Scientist: The target is an archaeal C-glycoside deglycosidase beta subunit domain-containing protein, possibly just one domain of it: MVSVPSFILKKLYVKNSLKNIEGGYRLELKNTLAEATVISPVKLNVDGREIDPKIITVDNGKEKITSGEISQSKPVKFVVGSSIFIEVKDKPLQQGQHKIDIRAGSKEFGELSFSIQDNVQ

The starting binder is this nanobody, with both chains numbered sequentially: EVQLVESGGGLVQPGRSLTLSCAASGFTVRTSSMGWYRQAPGKQRELVAAIYGTDIEYADSVKGRFTISRDNAKNSIYLQMNSLRPEDTALYYCARIIVTEDPPLIFVWGQGTQVTVSS

The two are predicted to dock like this:
Amino acid sequence: MVSVPSFILKKLYVKNSLKNIEGGYRLELKNTLAEATVISPVKLNVDGREIDPKIITVDNGKEKITSGEISQSKPVKFVVGSSIFIEVKDKPLQQGQHKIDIRAGSKEFGELSFSIQDNVQ
Amino acid sequence: EVQLVESGGGLVQPGRSLTLSCAASGFTVRTSSMGWYRQAPGKQRELVAAIYGTDIEYADSVKGRFTISRDNAKNSIYLQMNSLRPEDTALYYCARIIVTEDPPLIFVWGQGTQVTVSS
């Protein structure tokens, strides 16, 4: 199992998917790379501020799970061609560009780590 | 046929420098995602440096000491390794990383070149 460069992992992010929603904000990742099994909490850093995994929801279209509950025994599959939505129950993002660092442990590739920058919609 | 041939490894003392080369054939390095990986005995193979277009990244353990570069005319990538330490001892692999719509991710490896840093 070998790590994947972050500039490849950035391809997962769906441009213009960072949106304010009722109760917080969300973004979309679409798997255009390879099947992955997420086995640890998805960690986010938004504009330099670390987000508590308890307020992060990971939705793969079939189930929703709080990021802090993701583990080897409660994994989230990320099938090729499918999307995962990451929702944060927090104050809305201010208008303009934001940087989001995304980290997660995977069974197949070890730690997945990449950053995106996008305007909130 | 896709081939990657590494060279430039050897035995060196701590603090010295080496340059690794990877000559590619069967594809164009200019338009490919390429990387250097290393594997020490008993450890997992780890990313050292990667290059794709103008994107370059390094493992934290080598930042400031190692430099990846590409020579499109020679269809090659290089790893300049400065200030070598015993913990840099490993078999170093050149890799092509292929991203397709029909997964999986495909890694094409060279045979590797040994770097040993010892006093």

Colleague: The structures and binding outcomes are all predictions, with no experimental measurements behind them.

Scientist: What does Asp102→Arg do in the binder's CDR3?

Colleague: It is expected to enhance affinity, and it joins the parent sequence. Neither side chain holds a steady contact with the target, but the neighbouring binder Pro103 now meets target Thr32. The charge reversal may act indirectly, through how the loop sits.

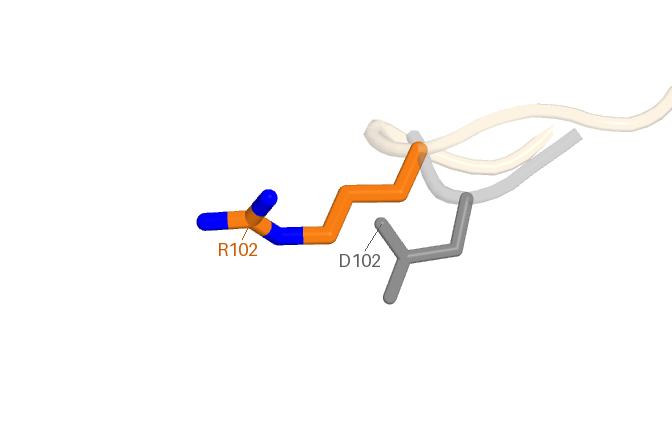
Asp102→Arg, with the old binder overlaid on the new pose, the old side chain gray and the new orange; target residues, blue in other close-ups, are too distant to appear. The close-ups each come from a single predicted structure, whose polar contacts are dashed; the description keeps to bonds found in a majority of the models.

Scientist: And Ile97→Val, also in CDR3?

Colleague: Predicted binding is weaker than for the parent sequence. Isoleucine spans target Pro5 and Ile8, whereas valine, a carbon shorter, reaches only Ile8. Binder Val99 picks up target Leu33, apparently without making up the loss.

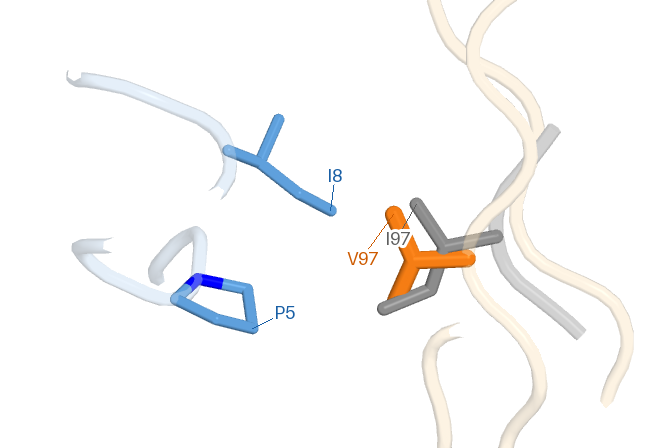
Ile97→Val beside target Pro5 and Ile8.

Scientist: What about Leu105→Trp with Phe107→Leu in that loop?

Colleague: That design is a far poorer predicted binder. In the parent sequence, binder Leu105 lies against target Val4 and Leu33, sharing a backbone hydrogen bond with the latter, while binder Phe107 covers target Val2. The edited nanobody cannot be placed reliably, and neither edit can be blamed alone.

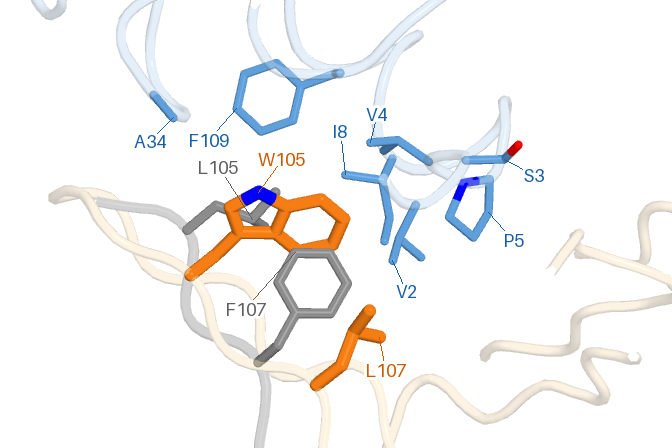
Leu105→Trp and Phe107→Leu near target Val2, Val4, Ala34 and Phe109.

Scientist: How does Ala50→Ile in CDR2 fare?

Colleague: It is expected to reduce affinity sharply. Alanine's methyl group sits against target Pro5 and Phe7, and with isoleucine no dependable binding arrangement emerges. A side chain that branches so near the backbone may fit poorly against those rings.

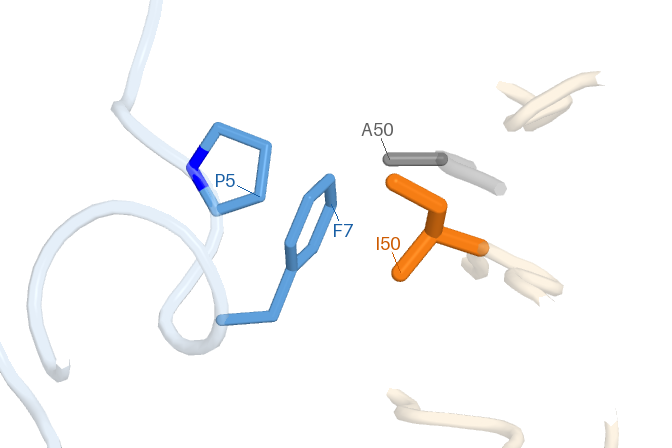
Ala50→Ile beside target Pro5 and Phe7.

Scientist: What happens with Thr100→Val in CDR3?

Colleague: Predicted binding weakens. Both residues only graze target Thr32, but binder Pro103 loses its contact with that threonine. Exchanging a hydroxyl for a methyl may shift the loop.

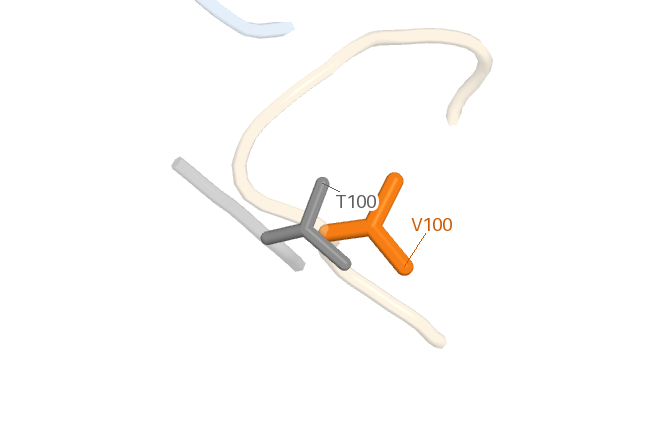
Thr100→Val, with no target residue near enough to draw.

Scientist: Suppose CDR3 takes both Ile97→Leu and Pro103→Ala?

Colleague: The pair makes a poorer predicted binder. Leucine keeps isoleucine's contacts with target Pro5 and Ile8. Proline rests against target Thr32, Leu33 and Val80, while alanine merely brushes Thr32 and Leu33. Losing the ring is a plausible cause, though the edits are not separated.

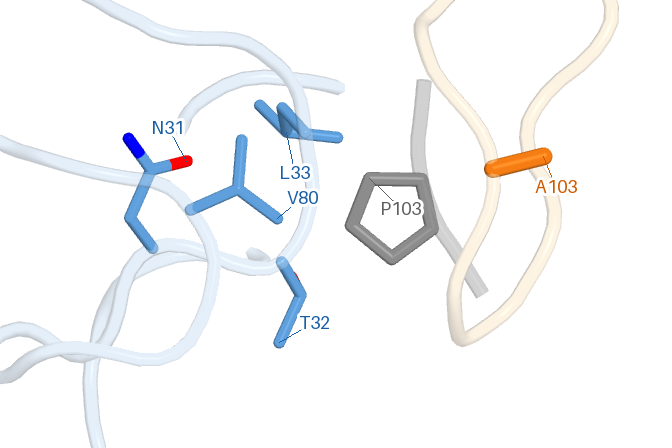
Pro103→Ala near target Thr32, Leu33 and Val80.

Scientist: What comes of Ile51→Trp in CDR2?

Colleague: Predicted binding is much weaker. Either residue makes only glancing contact with target Phe7, but the adjacent binder Ala50 loses target Pro5. The bulky indole may distort CDR2 while adding no useful contact of its own.

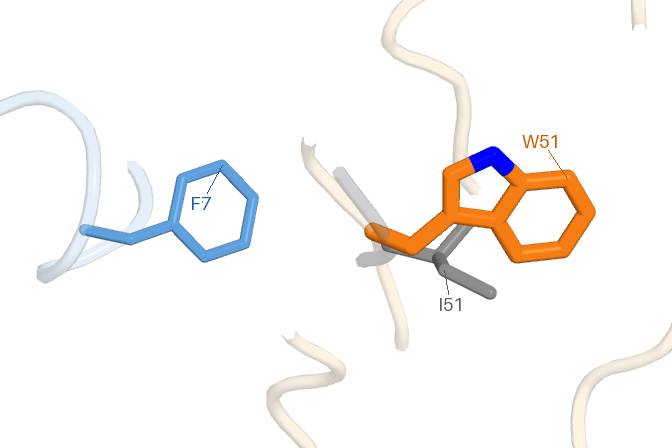
Ile51→Trp near target Phe7.

Scientist: And Ser33→Met, over in CDR1?

Colleague: That is expected to reduce affinity. Serine hardly reaches target Phe7 and Ile8, and methionine settles against both. However, binder Val99 loses target Lys11, and binder Pro103 loses target Thr32 and Leu33. Filling this space seems to come at CDR3's expense.

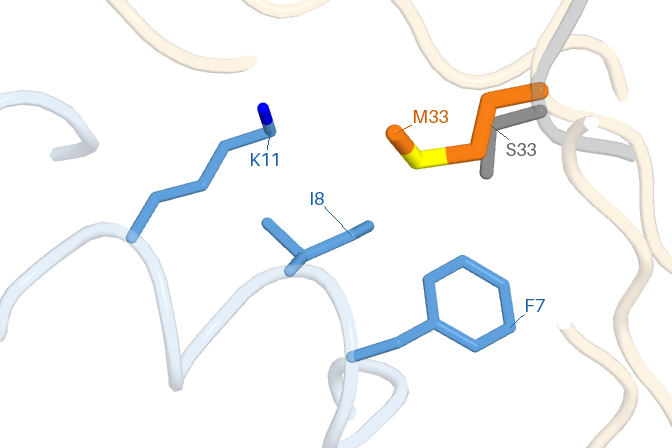
Ser33→Met beside target Phe7, Ile8 and Lys11.

Scientist: What about Ser33→Ala?

Colleague: Predicted binding is about the same, so the parent sequence keeps serine. Alanine skims target Ile8 and gives up the faint contact with target Phe7. The serine hydroxyl appears to contribute little.

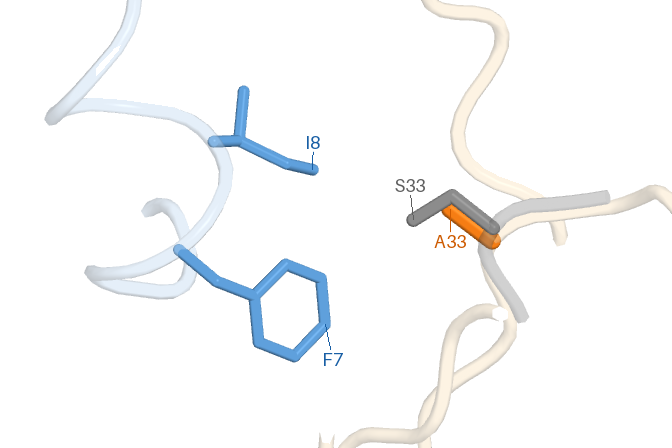
Ser33→Ala near target Phe7 and Ile8.

Scientist: How do Tyr52→Glu in CDR2 and Pro104→Thr in CDR3 do together?

Colleague: They give a better predicted binder, and both enter the parent sequence. Glutamate retains tyrosine's contact with target Phe7 and adds a salt bridge to target Lys11. Where proline only grazes target Leu33, threonine forms a backbone-to-backbone hydrogen bond with it. Unlike proline, threonine has an amide hydrogen and a less constrained backbone, either of which could help.

The surrounding contacts also shift. Binder Val99 trades target Ile8 and Lys11 for Leu33, while binder Leu105 loses its hydrogen bond to target Leu33 and gains target Ala34 and Phe109. This design alone cannot divide the credit between the edits.

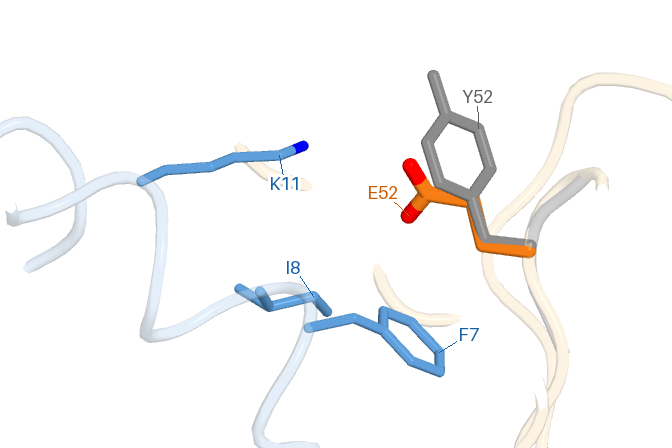
Tyr52→Glu beside target Phe7, Ile8 and Lys11.

Scientist: What if Ala50→Ile is combined with Ile97→Trp?

Colleague: Predicted binding is far weaker. The original residues flank target Pro5, with alanine also meeting target Phe7 and isoleucine target Ile8. After the edits, the nanobody's placement is uncertain. Ala50→Ile alone does similar damage in the earlier parent sequence, so this says little about tryptophan.

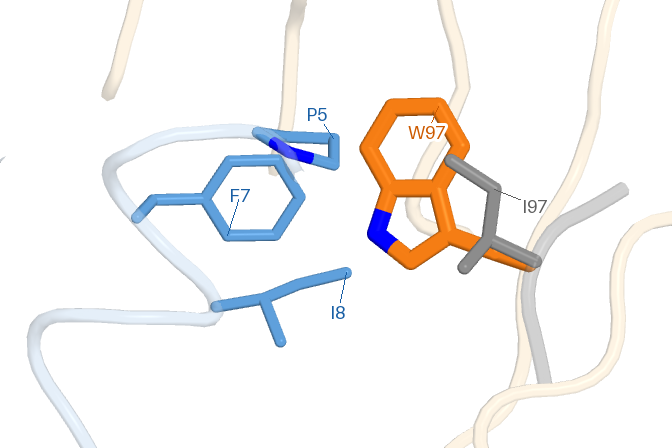
Ile97→Trp near target Pro5, Phe7 and Ile8.

Scientist: What does Glu57→Arg do in CDR2?

Colleague: It is expected to reduce affinity. Glutamate lies along target Pro5, Ser6 and Phe7, hydrogen bonding to the backbone of Ser6 and Phe7 and to the Ser6 hydroxyl. Arginine keeps only a contact with Phe7. A carboxylate suits the exposed amides at the start of this target helix, whereas arginine's side chain cannot accept those bonds.

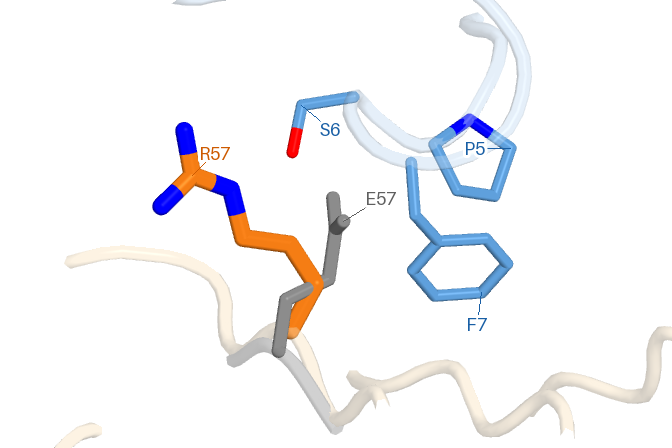
Glu57→Arg beside target Pro5, Ser6 and Phe7.

Scientist: And Thr104→Tyr in CDR3?

Colleague: The result is a poorer predicted binder. Tyrosine spreads over target Thr32, Leu33 and Val80, but the backbone hydrogen bond to Leu33 disappears, and binder Pro103 loses those same residues. The aromatic ring seems to displace its neighbour from a patch that is already covered.

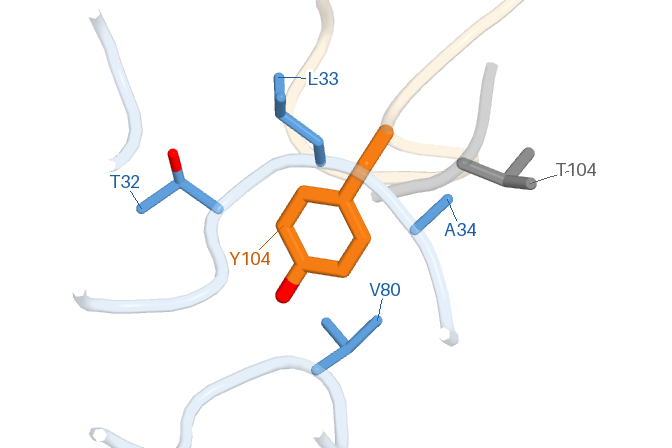
Thr104→Tyr near target Thr32, Leu33, Ala34 and Val80.

Scientist: How about Glu52→Tyr together with Glu57→Asp?

Colleague: Expected affinity is essentially unchanged, and the parent sequence stays. Tyrosine keeps target Phe7 without the salt bridge to target Lys11. Aspartate still meets target Pro5, Ser6 and Phe7, but hydrogen bonds only to the Ser6 backbone. The shorter acid looks acceptable, at least in this pairing.

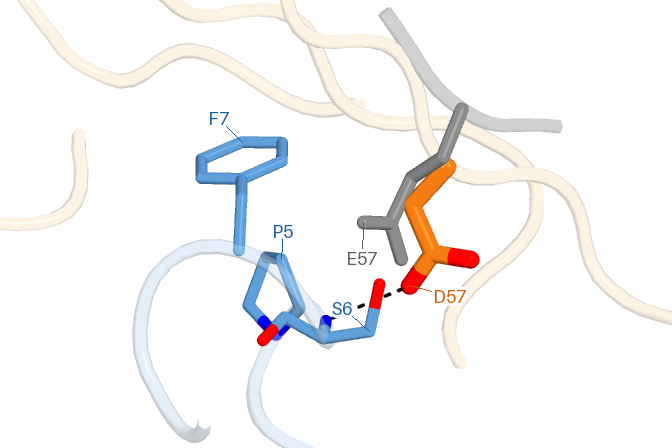
Glu57→Asp beside target Pro5, Ser6 and Phe7.

Scientist: What happens with Ala50→Phe?

Colleague: Predicted binding is weaker. Phenylalanine keeps alanine's contacts with target Pro5 and Phe7 and adds Ile8, while the binder's framework Leu47 gains a backbone hydrogen bond with target Ser3. These gains do not explain the decline. It is milder than with the smaller isoleucine, so shape probably matters as well as size.

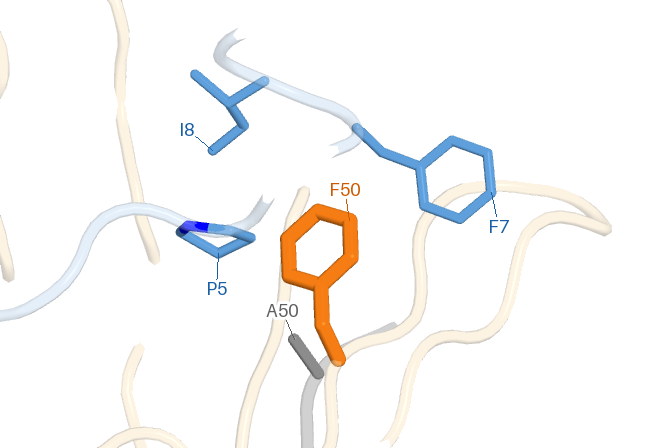
Ala50→Phe beside target Pro5, Phe7 and Ile8.

Scientist: And Leu105→Ile in CDR3?

Colleague: Predicted binding is stronger, and the edit is carried into the parent sequence. Isoleucine preserves leucine's contacts with target Val4, Ala34 and Phe109 and also reaches Leu33. The side chains are the same size, so moving the branch probably gives a closer fit to this hydrophobic patch.

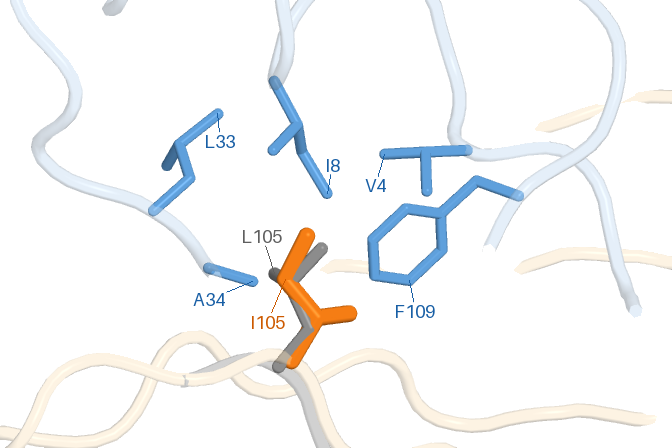
Leu105→Ile among target Val4, Leu33, Ala34 and Phe109.

Scientist: What does Pro103→His do nearby?

Colleague: It is expected to reduce affinity greatly. Of proline's target partners, Thr32, Leu33 and Val80, histidine retains only Val80. Target Leu33 also loses its hydrogen bond with binder Thr104 and its contact with binder Ile105. The rigid proline may hold this whole stretch in position.

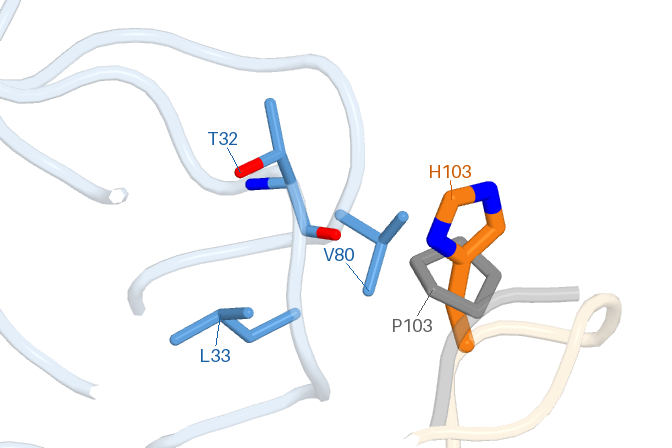
Pro103→His near target Thr32, Leu33 and Val80.

Scientist: What about Glu52→Tyr on its own?

Colleague: It is a comparable predicted binder, so glutamate stays. Both residues lean on target Phe7, and in the current parent sequence glutamate no longer shows the salt bridge to target Lys11. That suggests the bridge is dispensable, and that the earlier paired gain may owe more to Pro104→Thr.

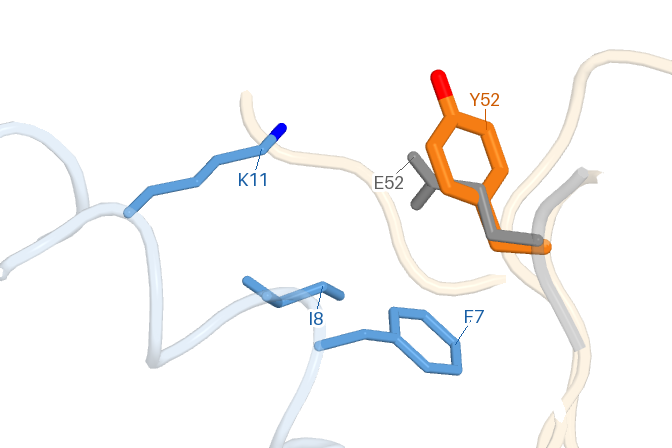
Glu52→Tyr beside target Phe7, Ile8 and Lys11.

Scientist: Which design is best overall?

Colleague: The one carrying Tyr52→Glu, Asp102→Arg, Pro104→Thr and Leu105→Ile. It is a far better predicted binder than the starting nanobody, with a confidently modelled interface: EVQLVESGGGLVQPGRSLTLSCAASGFTVRTSSMGWYRQAPGKQRELVAAIEGTDIEYADSVKGRFTISRDNAKNSIYLQMNSLRPEDTALYYCARIIVTERPTIIFVWGQGTQVTVSS

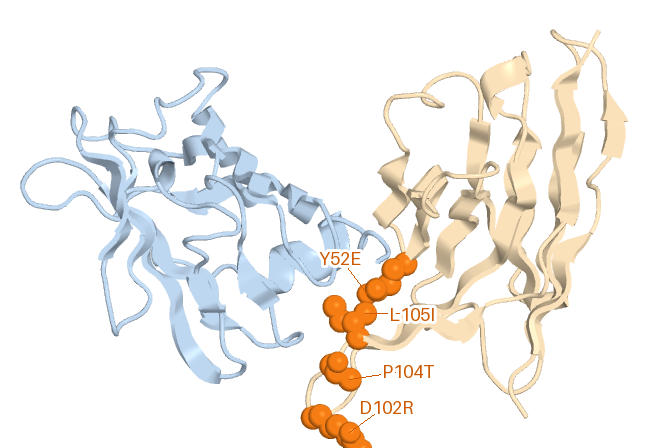
The final complex, with the target pale blue, the binder pale orange and the side chains that differ from the start as orange spheres.

Scientist: So what does this target want from a binder?

Colleague: The predictions favor a close, mostly hydrophobic fit along the target's N-terminal stretch and helix. Binder Tyr37, Phe107 and Trp109 surround target Val2, while binder Leu47, Ala50 and Ile97 meet target Pro5. Alanine is preferred at binder position 50 and isoleucine at 97. Position 57 calls for an acid to accept hydrogen bonds at the start of the helix, whereas 52 takes either glutamate or tyrosine against target Phe7.

Around target Leu33, they favor a CDR3 with proline at 103, threonine making a backbone hydrogen bond at 104, and isoleucine at 105. Arginine is preferred to aspartate at 102, despite having no steady contact.

On the binder, they argue against bulkier residues at 33, 50, 51 and 104, arginine at 57, and replacing Pro103. A larger side chain can add contacts and still lower predicted affinity, often while other binder residues lose theirs.